Biochemist: The target is an HxlR family DNA-binding transcriptional regulator from Nonomuraea maritima.

Target sequence: MTRSRAQDPNVCGVTAAIAVIDGKWKTMLLWLLEAGPRRPGELRRLLPGLTEKVLTQTLREMEADGLVHREVHDVRPLKTEYSLTSFGRELSEAMAPLSDWGHRRLEKLAASQRIS

Starting minibinder sequence: DRRRRLKFLALPMYNYFAEEAEDEEEDELLLKAYYGYKELESFLERNPDVDPATRIEEAFRIFKRYFRRR

Structural biologist: All the structures and binding effects here are computed rather than measured, so they may be mistaken.

Biochemist: In the first round, does the binder edit Leu11→Phe gain or lose affinity compared with the start?

Structural biologist: Neither; predicted affinity is conserved. The starting design has no reliable placement on the target. Phe11, in binder helix 1, rests against target Thr27, but the start remains the incumbent.

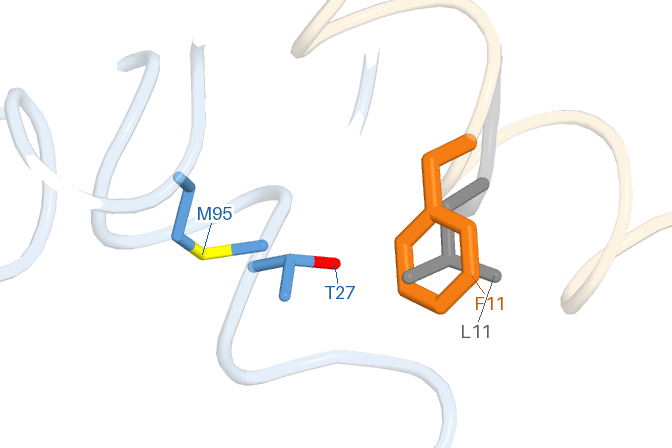
Binder Leu11→Phe near target Thr27 and Met95, with the old side chain gray, the new one orange and target residues blue. The close-ups each come from a single predicted structure, whose polar contacts are dashed; the text follows the consensus of the predictions, so the two can differ.

Biochemist: Is Tyr16→Asn an improvement over the incumbent?

Structural biologist: No, it's a predicted step backward. A large aromatic group on helix 1 becomes a short amide, but neither design docks convincingly, so contacts cannot explain the loss.

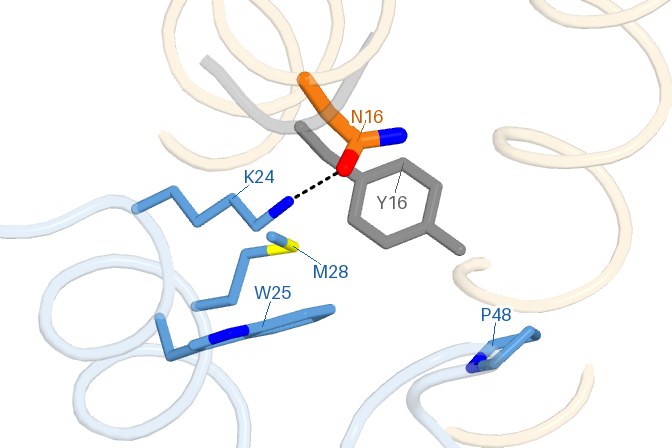
Binder Tyr16→Asn with target Lys24, Trp25, Met28 and Pro48.

Biochemist: Is Tyr16→Gln with Tyr34→Ile likely to gain or lose affinity?

Structural biologist: Likely to lose it. Helices 1 and 2 each give up a ring, and the placement stays uncertain. Both amides tried at position 16 accompany losses, though here Ile34 could also be responsible.

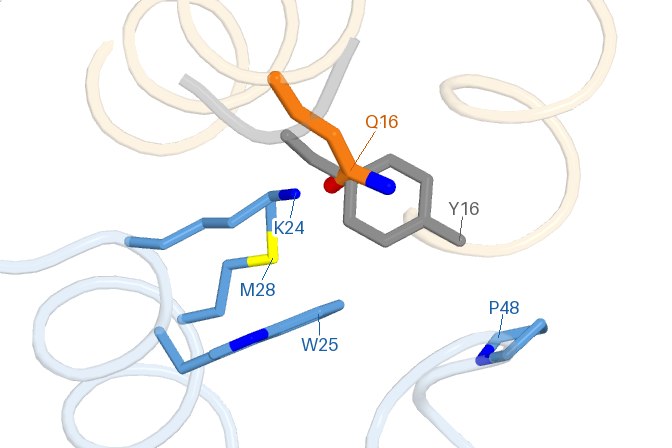
Binder Tyr16→Gln with target Lys24, Trp25, Met28 and Pro48.

Biochemist: Does Phe60→Leu raise or lower affinity?

Structural biologist: Neither, in the prediction. Leucine keeps this helix 3 position hydrophobic, but there is still no dependable pose to interpret. The incumbent keeps Phe60.

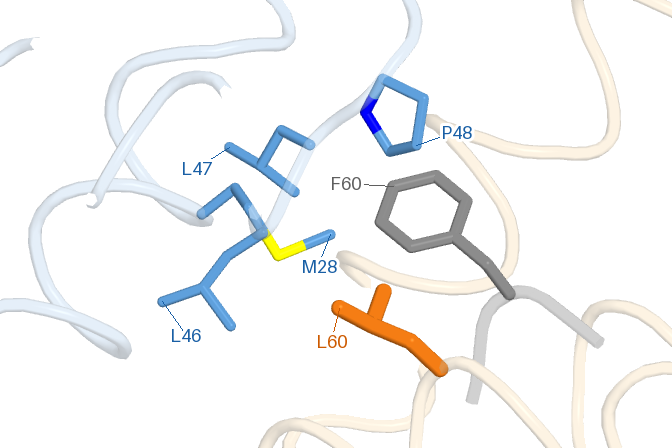
Binder Phe60→Leu beside target Met28, Leu46, Leu47 and Pro48.

Biochemist: Do Asn15→Gln and Ile56→Leu together improve on the incumbent?

Structural biologist: Yes, they're a predicted improvement, and both carry forward. The binder now has a defined pose, with Gln15 on helix 1 against target Lys24, and Leu56 on helix 3 against target Leu32 and Leu47. Glutamine reaches farther than asparagine, while leucine branches farther from the backbone than isoleucine and may fit those hydrophobic neighbors more easily. Both also suit helices better, so either could be responsible.

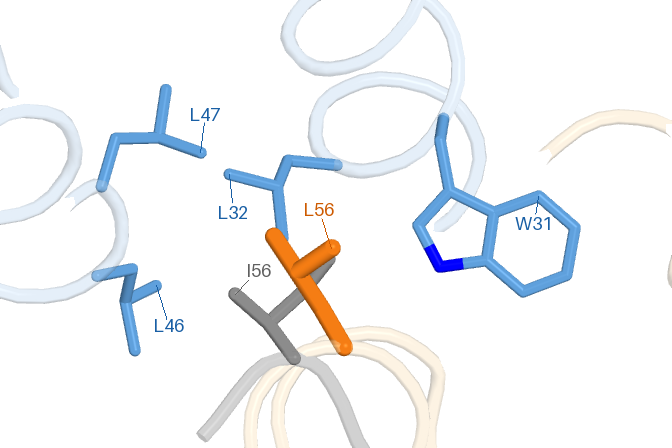
Binder Ile56→Leu among target Trp31, Leu32, Leu46 and Leu47.

Biochemist: Would you expect a gain or a loss from Phe8→Glu with Tyr16→Arg?

Structural biologist: A large predicted loss. On the incumbent's helix 1, Phe8 lies against target Thr27, Trp31 and Met95. Binder Tyr16 meets target Lys24 and Trp25 and hydrogen-bonds to the backbone of Pro48. The variant has no settled pose. Glutamate is probably costly to bury, and arginine may be repelled by target Lys24, but their effects can't be separated.

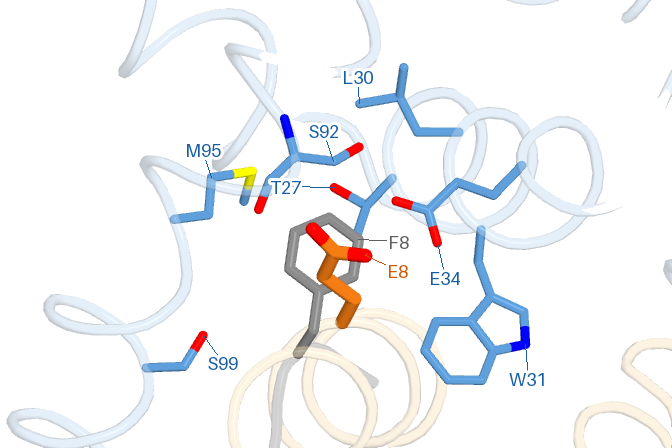
Binder Phe8→Glu, laid onto the earlier design's pose, with target residues including Thr27, Leu30, Trp31 and Met95.

Biochemist: Does Leu11→Ile gain or lose affinity against the incumbent?

Structural biologist: Neither; computed affinity holds. Binder Leu11 has no consistent partner in this design, and isoleucine only grazes target Ser99, so little seems to be at stake. Leucine stays.

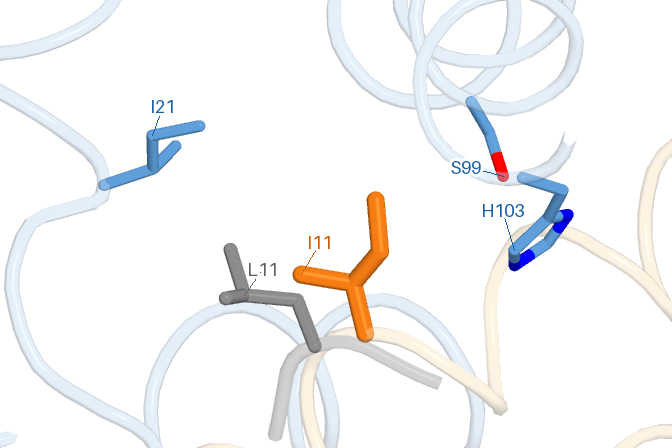
Binder Leu11→Ile near target Ile21, Ser99 and His103.

Biochemist: Is Leu9→Phe with Leu56→Tyr an improvement?

Structural biologist: No, predicted binding weakens. Binder Leu9, on helix 1, leans on target Trp31, and binder Leu56 on target Leu32 and Leu47. With both replaced, the docking becomes uncertain. The rigid rings may be too bulky for one or both sites.

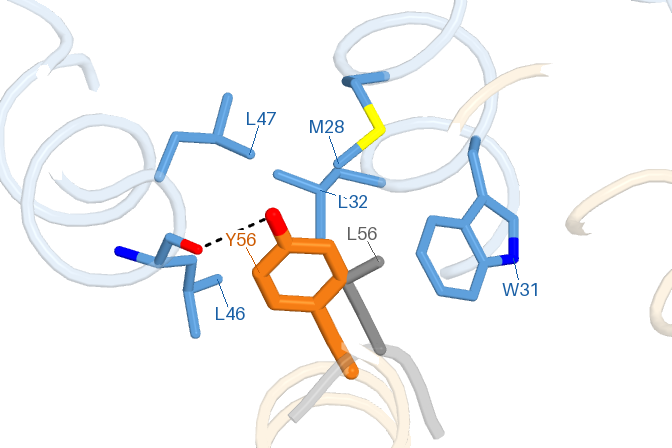
Binder Leu56→Tyr among target Met28, Trp31, Leu32, Leu46 and Leu47.

Biochemist: Is Arg5→Asn with Pro12→Asp likely to gain or lose affinity?

Structural biologist: Likely to lose a great deal. On helix 1, Arg5 brushes target Trp31 and Glu34, while Pro12 sits against target Thr27 and Met28. The variant finds no convincing placement. Pressing a carboxylate against methionine is a plausible cost, though losing the arginine may matter too.

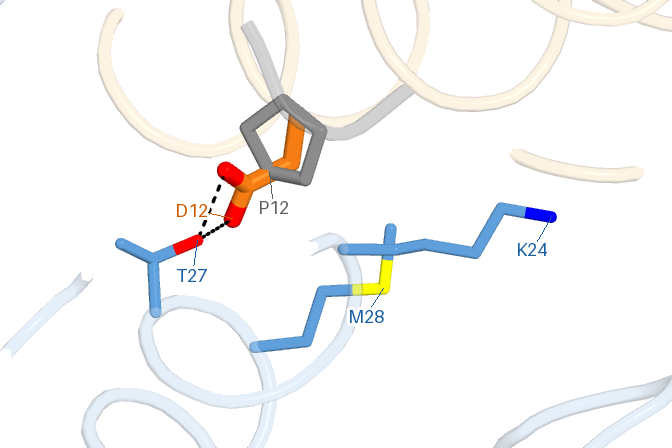
Binder Pro12→Asp facing target Lys24, Thr27 and Met28.

Biochemist: Does Pro12→Ala alone gain or lose affinity?

Structural biologist: It gains predicted affinity and becomes the incumbent. Ala12 touches the same target residues, Thr27 and Met28. It stays small and nonpolar while restoring the backbone NH that proline lacks, which may let helix 1 seat better. Elsewhere, binder Arg5 gains hydrogen bonding with target Trp31, and binder Gln15 bonds to the backbone of target Ile21. Some contacts go: binder Lys7's packing against target Asp100, binder Pro52's backbone bond to target Trp31, and binder Ala53's contact with target Leu46.

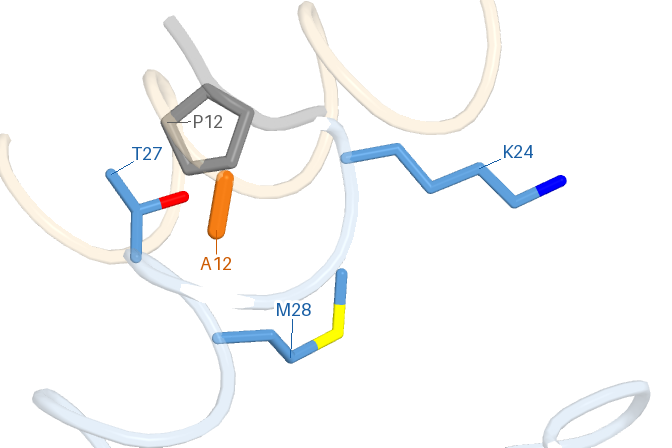
Binder Pro12→Ala facing target Lys24, Thr27 and Met28.

Biochemist: Does Arg4→Glu improve on that incumbent?

Structural biologist: No, it's a modelled step backward. Arg4, early in helix 1, forms a salt bridge with target Glu34 and touches target Ala96. Glutamate keeps the alanine contact but loses the bridge and puts negative charge near target Asp100. This acidic stretch appears to prefer a positive partner.

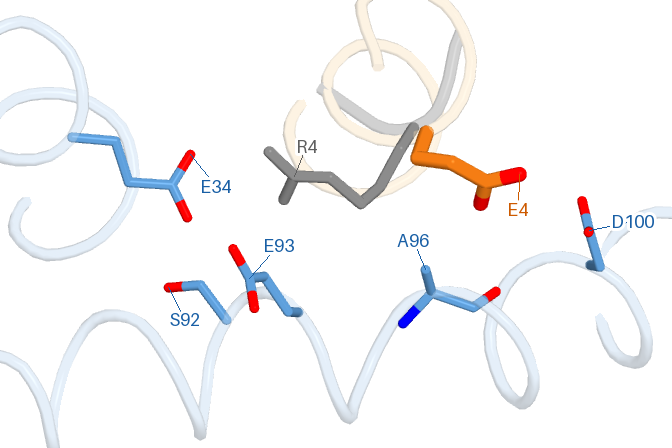
Binder Arg4→Glu with target Glu34, Ser92, Glu93, Ala96 and Asp100.

Biochemist: Which way is affinity likely to move with Arg5→Tyr and Leu11→Ile?

Structural biologist: It's expected to fall sharply. Binder Arg5 now lies along target Trp31 and Glu34, hydrogen-bonding with the first and forming a salt bridge with the second, while binder Leu11 touches target Thr27. The variant has no reliable pose. Ile11 makes little difference in an earlier round, so I suspect Tyr5, though the surrounding design has since changed.

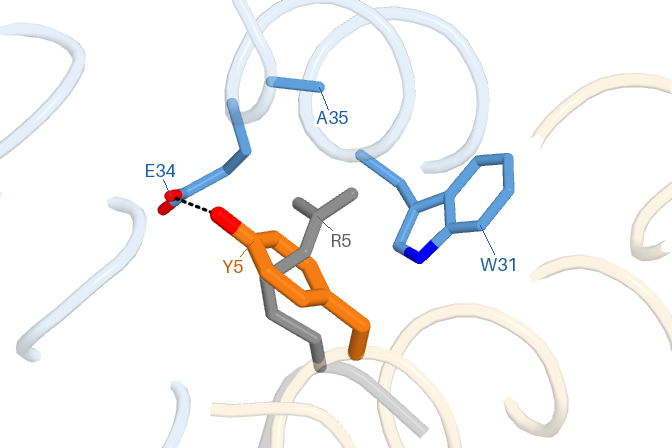
Binder Arg5→Tyr beside target Trp31, Glu34 and Ala35.

Biochemist: Does Leu9→Phe with Leu11→Tyr gain or lose affinity?

Structural biologist: It loses heavily in the prediction. The binder's leucines contact target Trp31 and Thr27 respectively, and with the rings in their place no clear docking remains. Phe9 appears in another losing pair, which suggests crowding at the tryptophan, but it isn't isolated in either.

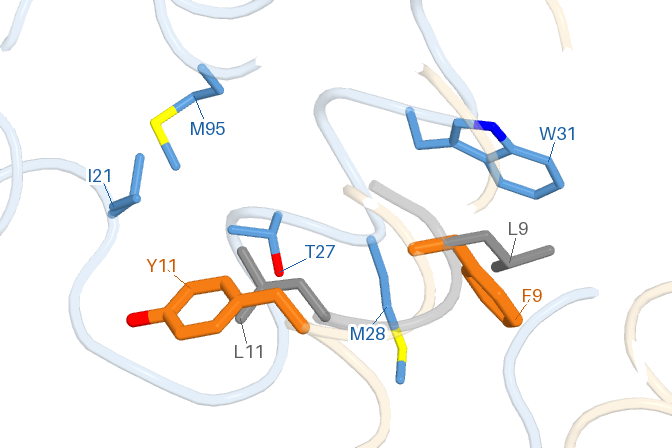
Binder Leu9→Phe and Leu11→Tyr with target Ile21, Thr27, Met28, Trp31 and Met95.

Biochemist: Is Arg5→Ile by itself an improvement?

Structural biologist: No, it's a large predicted step backward. Isoleucine can supply neither the salt bridge to target Glu34 nor the side-chain hydrogen bond to the backbone of target Trp31, and the pose becomes uncertain. This round isolates position 5 and suggests that arginine's reach and charge matter there.

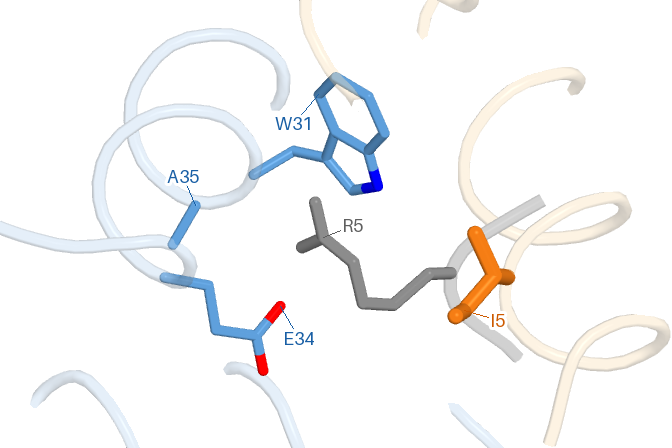
Binder Arg5→Ile beside target Trp31, Glu34 and Ala35.

Biochemist: Is Leu9→Ile with Tyr35→Gln likely to gain or lose affinity?

Structural biologist: Likely to lose a lot. Binder Leu9 rests on target Trp31, whereas Tyr35, on helix 2, only skims target Ala110. The variant cannot be placed with confidence. Isoleucine's branching may fit the tryptophan poorly, or Tyr35 may support the binder's own fold; the contacts don't settle it.

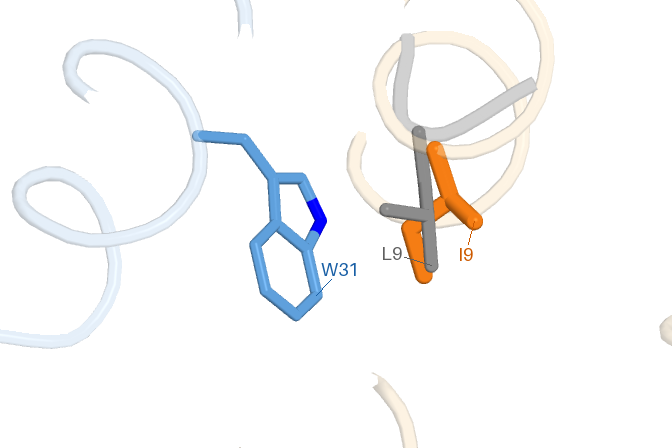
Binder Leu9→Ile next to target Trp31.

Biochemist: Does Lys7→Arg gain or lose affinity compared with the incumbent?

Structural biologist: It gains computed affinity, and the edit is kept. From helix 1, either side chain forms a salt bridge with target Asp100 and lies against target His103. Arginine's broad, flat charged group may suit that pair better. The benefit could also be indirect, since binder Arg4 picks up a hydrogen bond to target Ser92 and contact with target Glu93.

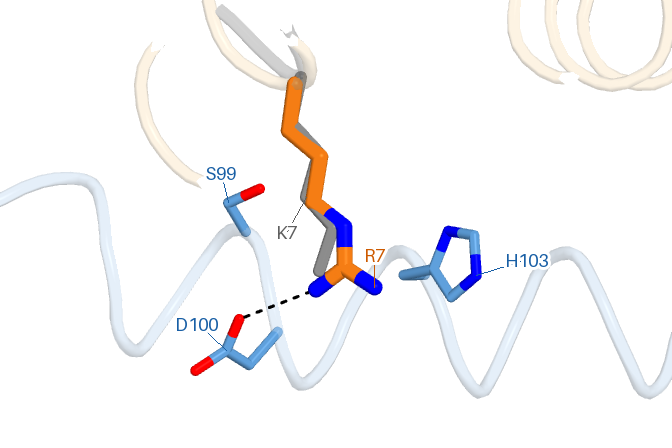
Binder Lys7→Arg near target Ser99, Asp100 and His103.

Biochemist: Is Phe8→Tyr with Tyr16→Phe an improvement?

Structural biologist: No, predicted binding is far weaker. Binder Tyr8 keeps phenylalanine's contacts with target Thr27, Leu30 and Trp31 and adds Ser92 and Met95, but it brings a hydroxyl into a largely nonpolar site. Binder Phe16 still meets target Lys24, Trp25 and Met28, but cannot hydrogen-bond to the backbone of Pro48. Binder Arg4 also loses its newly gained contacts. Either burying one hydroxyl or removing the other could explain the drop.

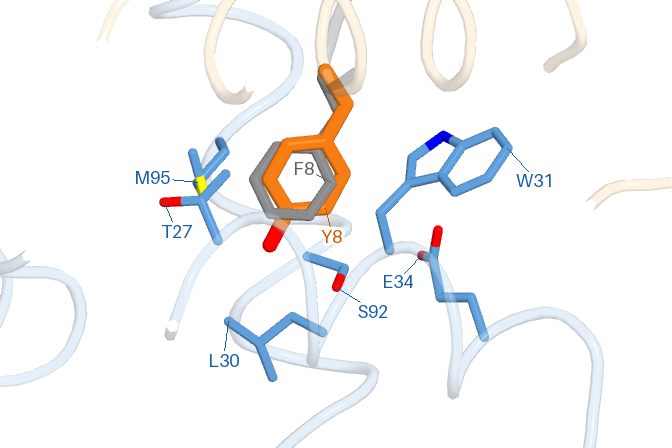
Binder Phe8→Tyr among target Thr27, Leu30, Trp31, Glu34, Ser92 and Met95.

Biochemist: Is Phe8→Met with Leu11→Phe likely to gain or lose affinity?

Structural biologist: Likely to gain, and both edits carry forward. Binder Met8 retains target Thr27, Leu30 and Trp31 and reaches Ser92 and Met95. Tyr8 has those same neighbors, so any advantage may lie in methionine's flexible, nonpolar chain. Binder Phe11 keeps target Thr27 and adds Ile21.

Elsewhere, binder Gln15 trades its contact with target Lys24 for a hydrogen bond to the backbone of Gly23, binder Arg55 meets target Trp31, and binder Arg4 loses its bond to target Ser92. Phe11 alone is neutral in the starting design, but that is a different setting, so neither edit gets sole credit.

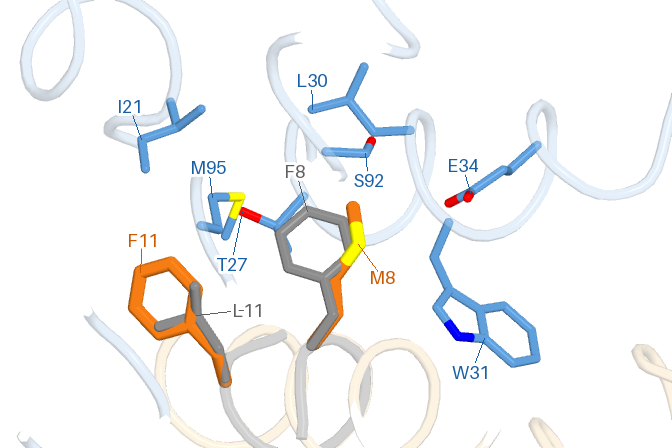
Binder Phe8→Met and Leu11→Phe with target residues including Ile21, Thr27, Leu30, Trp31, Ser92 and Met95.

Biochemist: Which design is best overall?

Structural biologist: The one carrying Lys7→Arg, Phe8→Met, Leu11→Phe, Pro12→Ala, Asn15→Gln and Ile56→Leu. It is predicted to bind far better than the start, with a confidently modelled interface.

Its sequence is: DRRRRLRMLAFAMYQYFAEEAEDEEEDELLLKAYYGYKELESFLERNPDVDPATRLEEAFRIFKRYFRRR

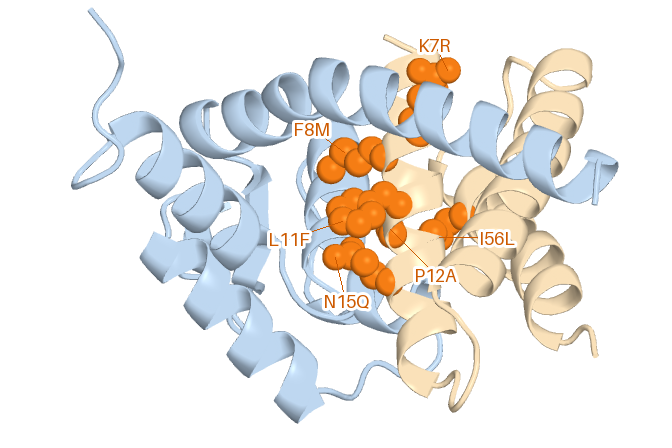
The whole final complex, with the target pale blue, the binder pale orange and side chains that differ from the start as orange spheres.

Biochemist: So what does this target want from a binder?

Structural biologist: The predictions favor an interface led by helix 1, with a nonpolar center over target Thr27, Met28 and Trp31. On the binder, that means flexible methionine at 8, leucine at 9, a hydrophobic residue such as phenylalanine at 11, and small, helix-friendly alanine at 12.

Around that center, they favor arginines at 4 and 5 for target Glu34, and at 7 for target Asp100. Binder Gln15 hydrogen-bonds to target Thr27 and the backbone of Ile21 and Gly23, while binder Tyr16 offers a ring for packing and a hydroxyl for the backbone of target Pro48.

On helix 3, hydrophobic Leu56 and Phe60 cover target Met28, Leu32 and the stretch from Leu46 to Pro48. Helix 2's Leu31 and Tyr34 lie along the target helix from His103 to Gln113, and binder Glu20 pairs with target Lys24, though no round isolates these last positions.

The predictions argue against negative charge at binder position 4, replacing Arg5, and shrinking Tyr16 to an amide. Less certainly, because the evidence comes from paired edits, they disfavor acids at 8 or 12, tyrosine at 8, and bulky rings or isoleucine at 9 and 56.